The surface covered by the starting nanobody ran from a largely hydrophobic helix, across loops bearing aromatic side chains, to a rim rich in acidic residues. It belonged to a Desulfovibrio protein annotated as a large polyvalent protein associated domain-containing protein, possibly one domain of it. All structures and binding effects here were computed, and however reasonable they look, none was measured.

Target: MEDANGIYYYPNPSLPQVRVYVRRAEDGTIEFRMWDAEHDEVWEKHGWISMDVVNAAIELFGTERGDNWHPEAIYDASVAEALLQDKERK

Starting nanobody: QVQLQESGGGLVQAGGSLRLSCAVSGSSIGDFIIGWYRQAPGKQREFVASINGSGRTLYRDSVKGRFTISRDNAKNTVYLQMNSLKPEDTAVYYCNAVRISSYRPGFLEAYWGQGTQVTVSS

This is the structural model for those sequences.
């Protein structure tokens, strides 16, 4: 999917108010940014986060999260790569 | 508002040492993972080291044994002690802080410093 903010996917298709935007940074790194239609602050406070930062968060927060922390379901590098490759081939 | 300020970069000869500091203002570092990332010209930014609120650490394999990340809660600051520096350690070093937002669990808040240059001459 694509709009004025760029390319995105739905981490949960049943909750389309939440989007994860993806980009390839200048150095080739895949980055993610969450958007929430009901919470303007999410876009500003999340910012663009690389997969390396996500992986550190998974590893170092993984023993302290409850049932509501599922970063592997939110940040999907395979979907991001596929979306970016499709755009770049055009 | 959370702000990160790096310091301690500079020019050093191979085999030397530097200590980088990341001072955090606007919030306690207790809720954050704070880490160091570096980027050399023409390369992707890469993970160096991170530390969480309880003091658990992660290191990139190529820096284990040479670099030590630590925290000082009283000064709200994280340090990267870099020993036995090599020319391949030359990069801009960035401090990063992330936490799980209180607005929506599972949502990351992330903050970056502006970077500090480390140059290791042979």
């Amino acid at each position: 999917m694509e709009d004025a903010n760029g390319i995105y996917y739905y981490p949960n298709p049943s909750l389309p108010q939440v989007r994860v935007y993806v980009r390839r940074a200048e150095d080739g790194t895949i980055e993610f940014r969450m958007w929430d239609a009901e919470h303007d602050e999410v876009w500003e406070k999340h910012g663009w986060i690389s997969m390396d930062v996500v992986n550190a968060a998974i590893e170092l927060f993984g023993t302290e999260r409850g049932d509501n922390w599922h970063p592997e379901a939110i940040y999907d590098a395979s979907v991001a790569e596929a979306l970016l490759q499709d755009k770049e081939r055009k | 508002q959370v702000q990160l300020q790096e310091s301690g970069g500079g020019l050093v000869q191979a085999g030397g040492s530097l200590r980088l500091s990341c001072a955090v203002s606007g919030s306690s570092i207790g809720d954050f993972i704070i880490g160091w990332y570096r980027q050399a010209p023409g390369k992707q930014r890469e993970f160096v080291a991170s530390i969480n609120g309880s003091g658990r650490t992660l290191y990139r394999d190529s820096v284990k044994g040479r670099f030590t990340i630590s925290r000082d809660n009283a000064k709200n600051t994280v340090y990267l002690q870099m020993n036995s520096l090599k020319p391949e350690d030359t990069a801009v070093y960035y401090c990063n802080a992330v936490r799980i937002s209180s607005y929506r669990p599972g949502f990351l808040e992330a903050y970056w410093g502006q970077g500090t240059q480390v140059t290791v001459s042979s």

Numbering ran sequentially along each chain, and residues belong to the binder unless marked as the target's. Each variant was made from the running best, initially the starting nanobody.

Serine in place of Asp31 in CDR1, with proline in place of Tyr103 in CDR3, was predicted to be neutral. Position 31 only grazed target Phe61 either way. Proline traded the tyrosine's contacts with target Glu41 and Lys45 for target His39, suggesting that the aromatic ring was dispensable.

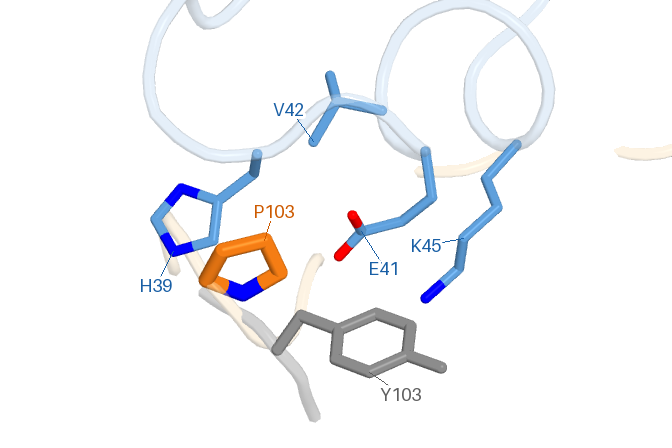
Proline (orange) in place of Tyr103 (gray), with target His39, Glu41, Val42 and Lys45 in blue. Each close-up shows one of several predicted models, with close polar atoms joined by dashes; a bond that most other predictions lack is treated as absent in the text.

Histidine in place of Leu108 in CDR3 brought a large predicted loss. Leucine had nestled among target Ile49, Val54, Ala57, Trp69 and Tyr75, whereas histidine merely brushed target Glu41, Val42, Lys45 and His46. The polar ring apparently did not suit the hydrophobic pocket.

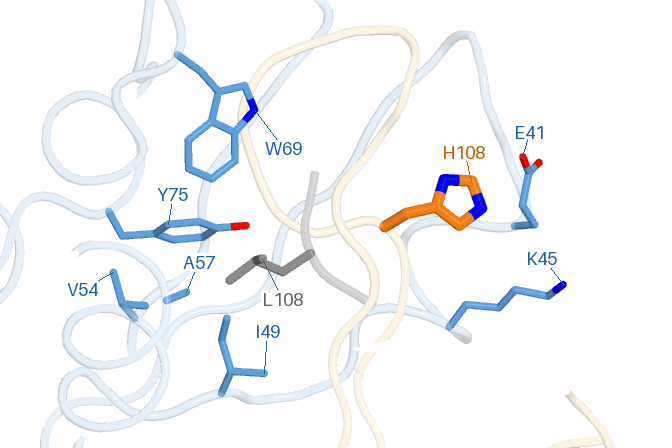
Histidine in place of Leu108, with target Glu41, Lys45, Ile49, Trp69 and Tyr75.

Threonine in place of Gly106 in CDR3 made no appreciable predicted difference. Glycine had skimmed target Trp69 and Ile74, and threonine added only equally faint contact with target Pro71 and Tyr75, probably burying too little surface to matter.

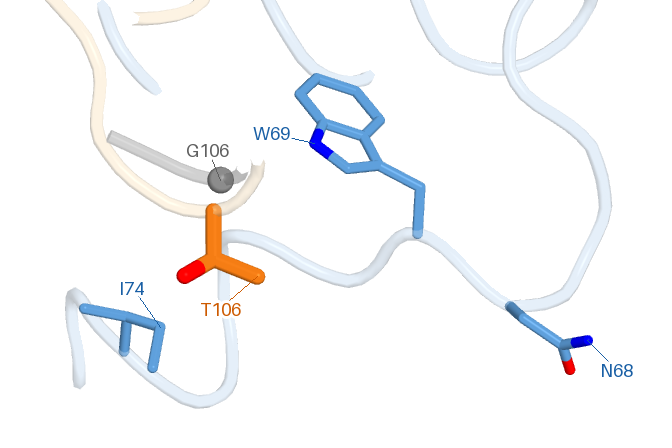
Threonine in place of Gly106, near target Asn68, Trp69 and Ile74.

Tryptophan in place of both Asn52 in CDR2 and Glu109 in CDR3 was predicted to be strongly deleterious. Asn52 had hydrogen-bonded to the backbone of target Leu60, while Glu109 scarcely reached target Lys45. The variant could not be placed reliably on the target, so crowding by either ring remained a guess.

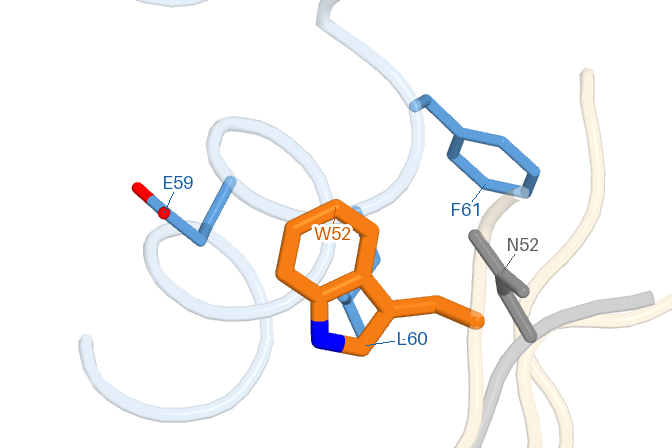
Tryptophan in place of Asn52, laid onto the earlier pose beside target Glu59, Leu60 and Phe61.

With alanine in place of Leu58 in CDR2, the predicted loss was large. Leucine had rested against target Glu59 and Leu60. Alanine hardly reached that glutamate, and Arg56 lost its salt bridge to it, so leucine probably both covered the helix and supported the neighboring charge pair.

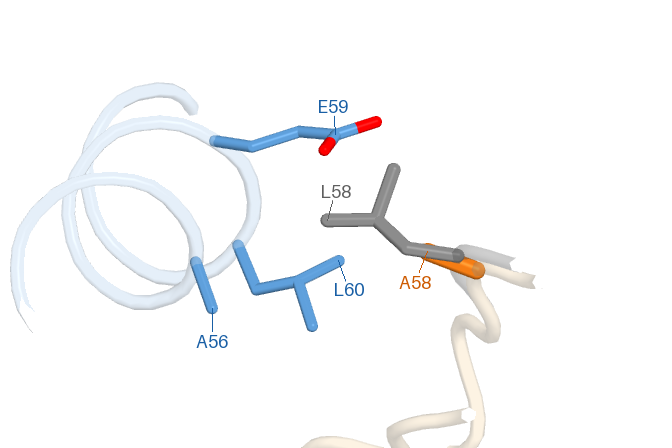
Alanine in place of Leu58, facing target Ala56, Glu59 and Leu60.

Methionine in place of Ala110 in CDR3 was predicted to be deleterious. Both side chains met target Ile49, so the extra length found no new partner, and framework Arg45 lost its backbone hydrogen bond to target Asp27. The added bulk may have shifted the binder.

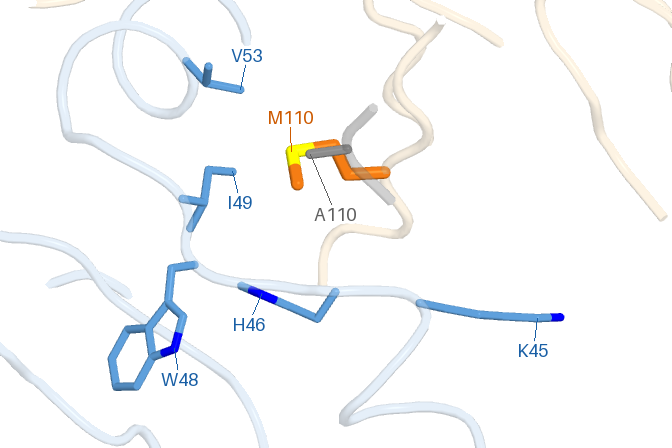
Methionine in place of Ala110, near target His46, Trp48 and Ile49.

Isoleucine in place of Val98 in CDR3 came out neutral in the prediction. It kept contact with target Val53 and extended to target Ala57. There seemed to be room for another carbon, but little to gain from it.

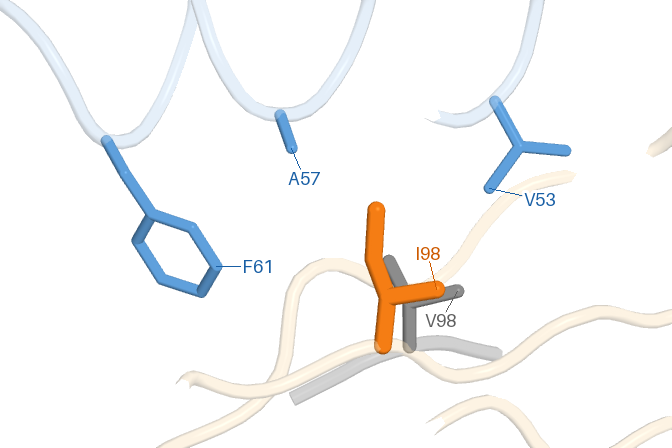
Isoleucine in place of Val98, with target Val53, Ala57 and Phe61.

Arginine in place of Ile33 in CDR1 gave a large predicted loss. Isoleucine had sat against target Ala57, Leu60 and Phe61. No trustworthy pose emerged for the variant, but a long, charged side chain would plausibly be costly to bury on this nonpolar patch.

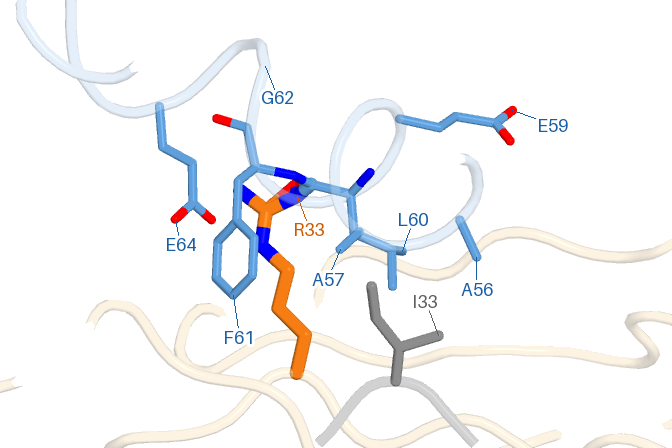
Arginine in place of Ile33, with target Ala57, Glu59, Leu60 and Phe61.

Phenylalanine in place of Ile33 was predicted to be deleterious. The ring kept isoleucine's partners and added target Ala56, but Asn52 came off target Leu60, Asn96 came off target Val53, and the Arg56 salt bridge broke. Though hydrophobic, it was probably too large to let its neighbors settle.

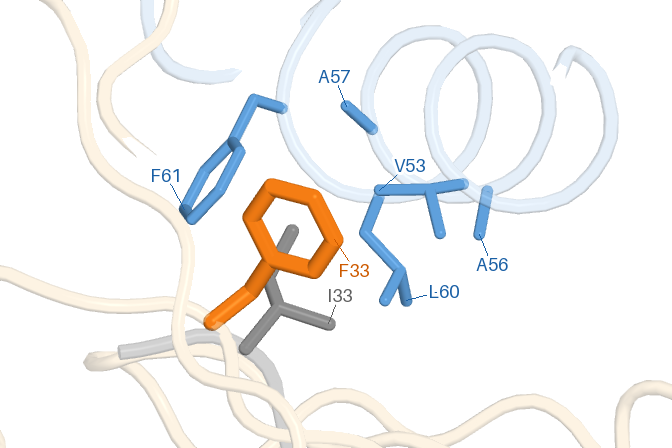
Phenylalanine in place of Ile33, beside target Ala56, Ala57, Leu60 and Phe61.

Valine in place of Ile33, together with methionine in place of Leu108, produced a predicted gain. Valine retained target Leu60 and Phe61 while giving up target Ala57. Methionine, nonpolar and flexible, kept leucine's pocket contacts, and its backbone gained a hydrogen bond to target Tyr75. Neither swap could be credited alone, and both entered the running best.

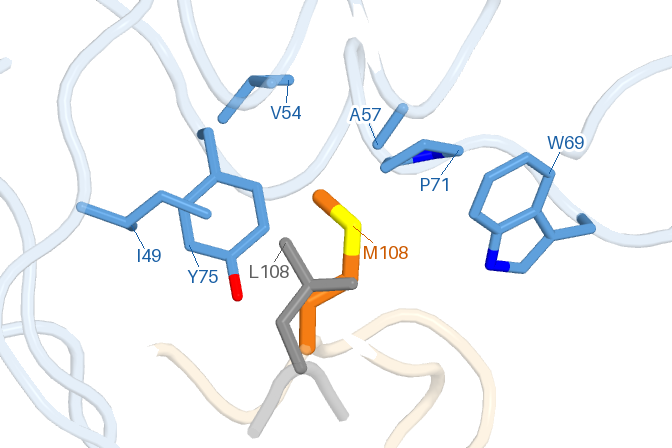
Methionine in place of Leu108, among target Ile49, Val54, Ala57, Trp69 and Tyr75.

Isoleucine in place of Val33, with leucine in place of Asn96 in CDR3, was predicted to be strongly deleterious. Both positions kept their partners, including target Val53 for position 96, but Tyr37 left target Asp52 and Arg104 left target Val18. The local contacts did not explain so large an effect.

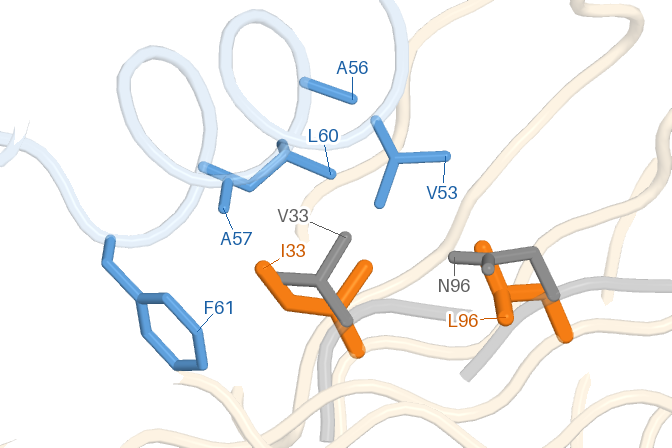
Isoleucine in place of Val33 and leucine in place of Asn96, along target Val53, Leu60 and Phe61.

Tyrosine in place of Ser50 in CDR2 and leucine in place of Tyr103 led to a large predicted loss. The new tyrosine pressed on target Ala56 and Leu60, which serine had only grazed, while Asn52 and Asn96 lost their packing against that helix. Leucine still touched target Glu41 but lacked the hydrogen bonds Tyr103 now made to target Glu41 and Lys45. Since proline had been tolerated at 103, crowding at 50 seemed the likelier cause, though it was not isolated.

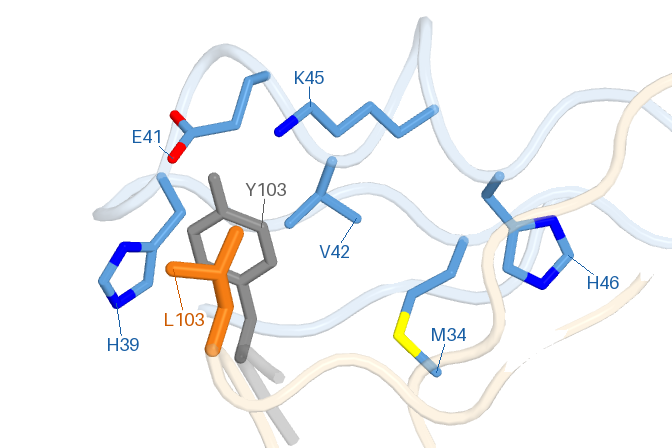
Leucine in place of Tyr103, with target His39, Glu41, Lys45 and His46.

Tryptophan in place of Tyr103 was predicted to be neutral, and tyrosine stayed. Contacts with target His39, Glu41, Val42, Lys45 and His46 shrank to the glutamate alone, without hydrogen bonds. Those interactions may have been worth little, or were offset as Phe107 reached target Lys45.

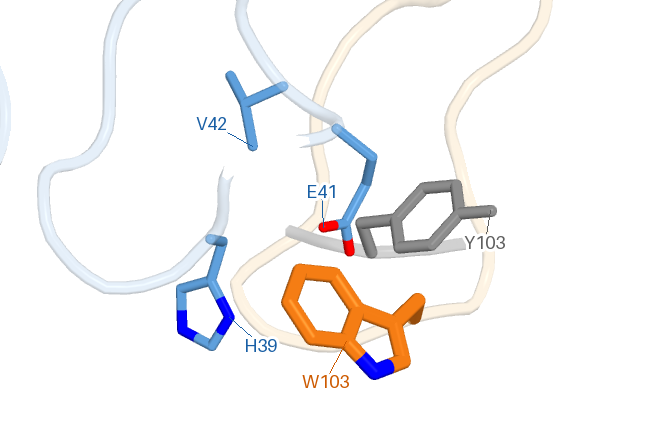
Tryptophan in place of Tyr103, with the old binder laid onto the new pose near target His39, Glu41 and Val42.

For leucine in place of Phe107 and tryptophan in place of Ala110, both in CDR3, a large loss was predicted. Leucine kept target Met34 and Ile74 but gave up target Val18, Val20 and Tyr75. Tryptophan made new contacts with target His46 and Tyr75, while Tyr103 parted from target Glu41. Thinner hydrophobic coverage at 107, excess bulk at 110, or both could have been responsible.

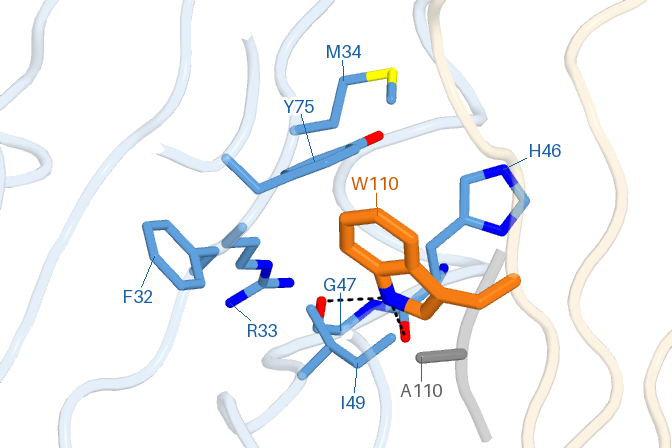
Tryptophan in place of Ala110, with target His46, Gly47, Ile49 and Tyr75.

Alanine in place of Val33, with proline in place of Val98, was predicted to be highly deleterious. Both kept their partners, but Leu58 lost target Leu60, Arg104 lost target Val18, and Tyr103 lost its hydrogen bond to target Glu41. Proline may have distorted the base of CDR3, or alanine may have underfilled its site.

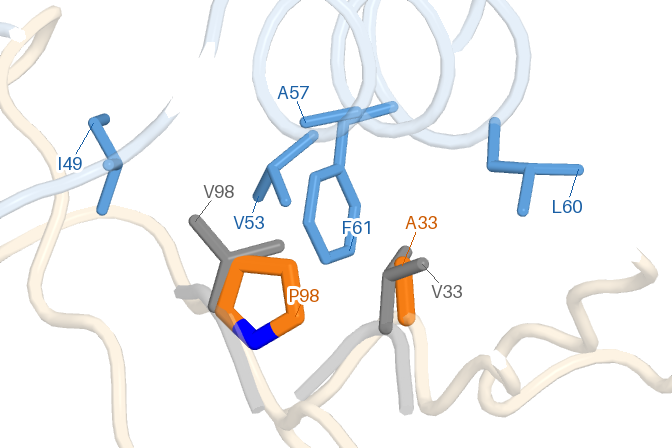
Alanine in place of Val33 and proline in place of Val98, facing target Val53, Leu60 and Phe61.

Glycine in place of Ala110 was predicted to be beneficial and joined the running best. Alanine had leaned on target Ile49 and shared a backbone hydrogen bond with target Gly47, and glycine only skimmed both. In the framework, however, Arg45 gained a salt bridge to target Asp27, Gln44 met target Gly28, and Phe47 met target Asp52. A smaller, more flexible residue perhaps let the framework seat better, consistent with the predicted losses in variants carrying methionine or tryptophan here.

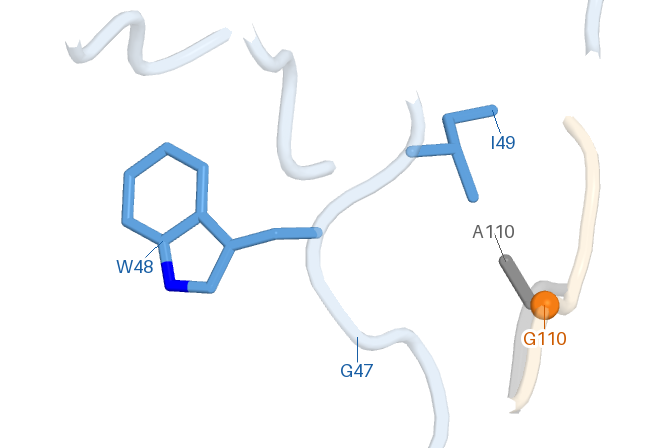
Glycine in place of Ala110, beside target Gly47, Trp48 and Ile49.

Proline in place of Ile100 in CDR3 yielded a predicted gain and was kept. It preserved contact with target Phe61 and Trp69 and added target Arg65, although Met108 lost target Val54. Its ring may have fitted well against the aromatics while stiffening the loop.

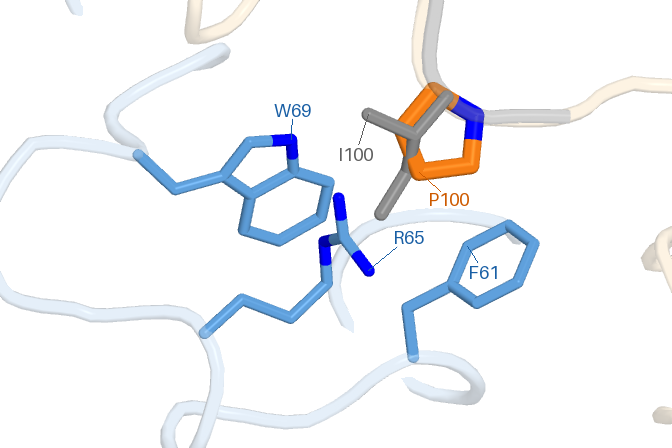
Proline in place of Ile100, with target Phe61, Arg65 and Trp69.

The overall best design carried Val33, Pro100, Met108 and Gly110. Its interface was confidently modelled, and its predicted gain over the start was large.

Final nanobody: QVQLQESGGGLVQAGGSLRLSCAVSGSSIGDFVIGWYRQAPGKQREFVASINGSGRTLYRDSVKGRFTISRDNAKNTVYLQMNSLKPEDTAVYYCNAVRPSSYRPGFMEGYWGQGTQVTVSS

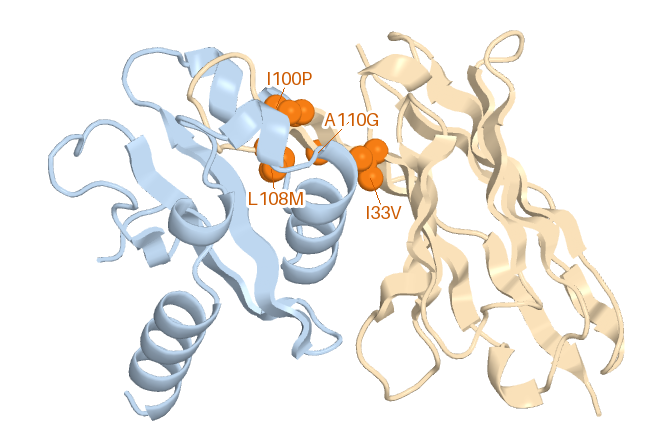
The final complex, with the target pale blue, the binder pale orange and side chains differing from the start as orange spheres.

The predictions favored nonpolar side chains of carefully matched size. These were methionine or leucine at 108 for the pocket around target Trp69 and Tyr75, valine or isoleucine at 33 against target Leu60 and Phe61, valine or isoleucine at 98, and leucine at 58. CDR3 did best with proline at 100 and glycine at 110, and it retained Phe107, while position 103 tolerated quite different residues. Around this core, Arg45, Arg56 and Arg104 paired with the target's acidic rim, though none was itself varied.

The predictions disfavored histidine at 108, charge or an aromatic ring at 33, truncation at 58 and bulk at 110. Large rings at 50 or 52, leucine at 96 or 107, and proline at 98 were suspect, but appeared only in paired swaps. Extra contacts at one position were a poor guide whenever the rest of the interface lost its own.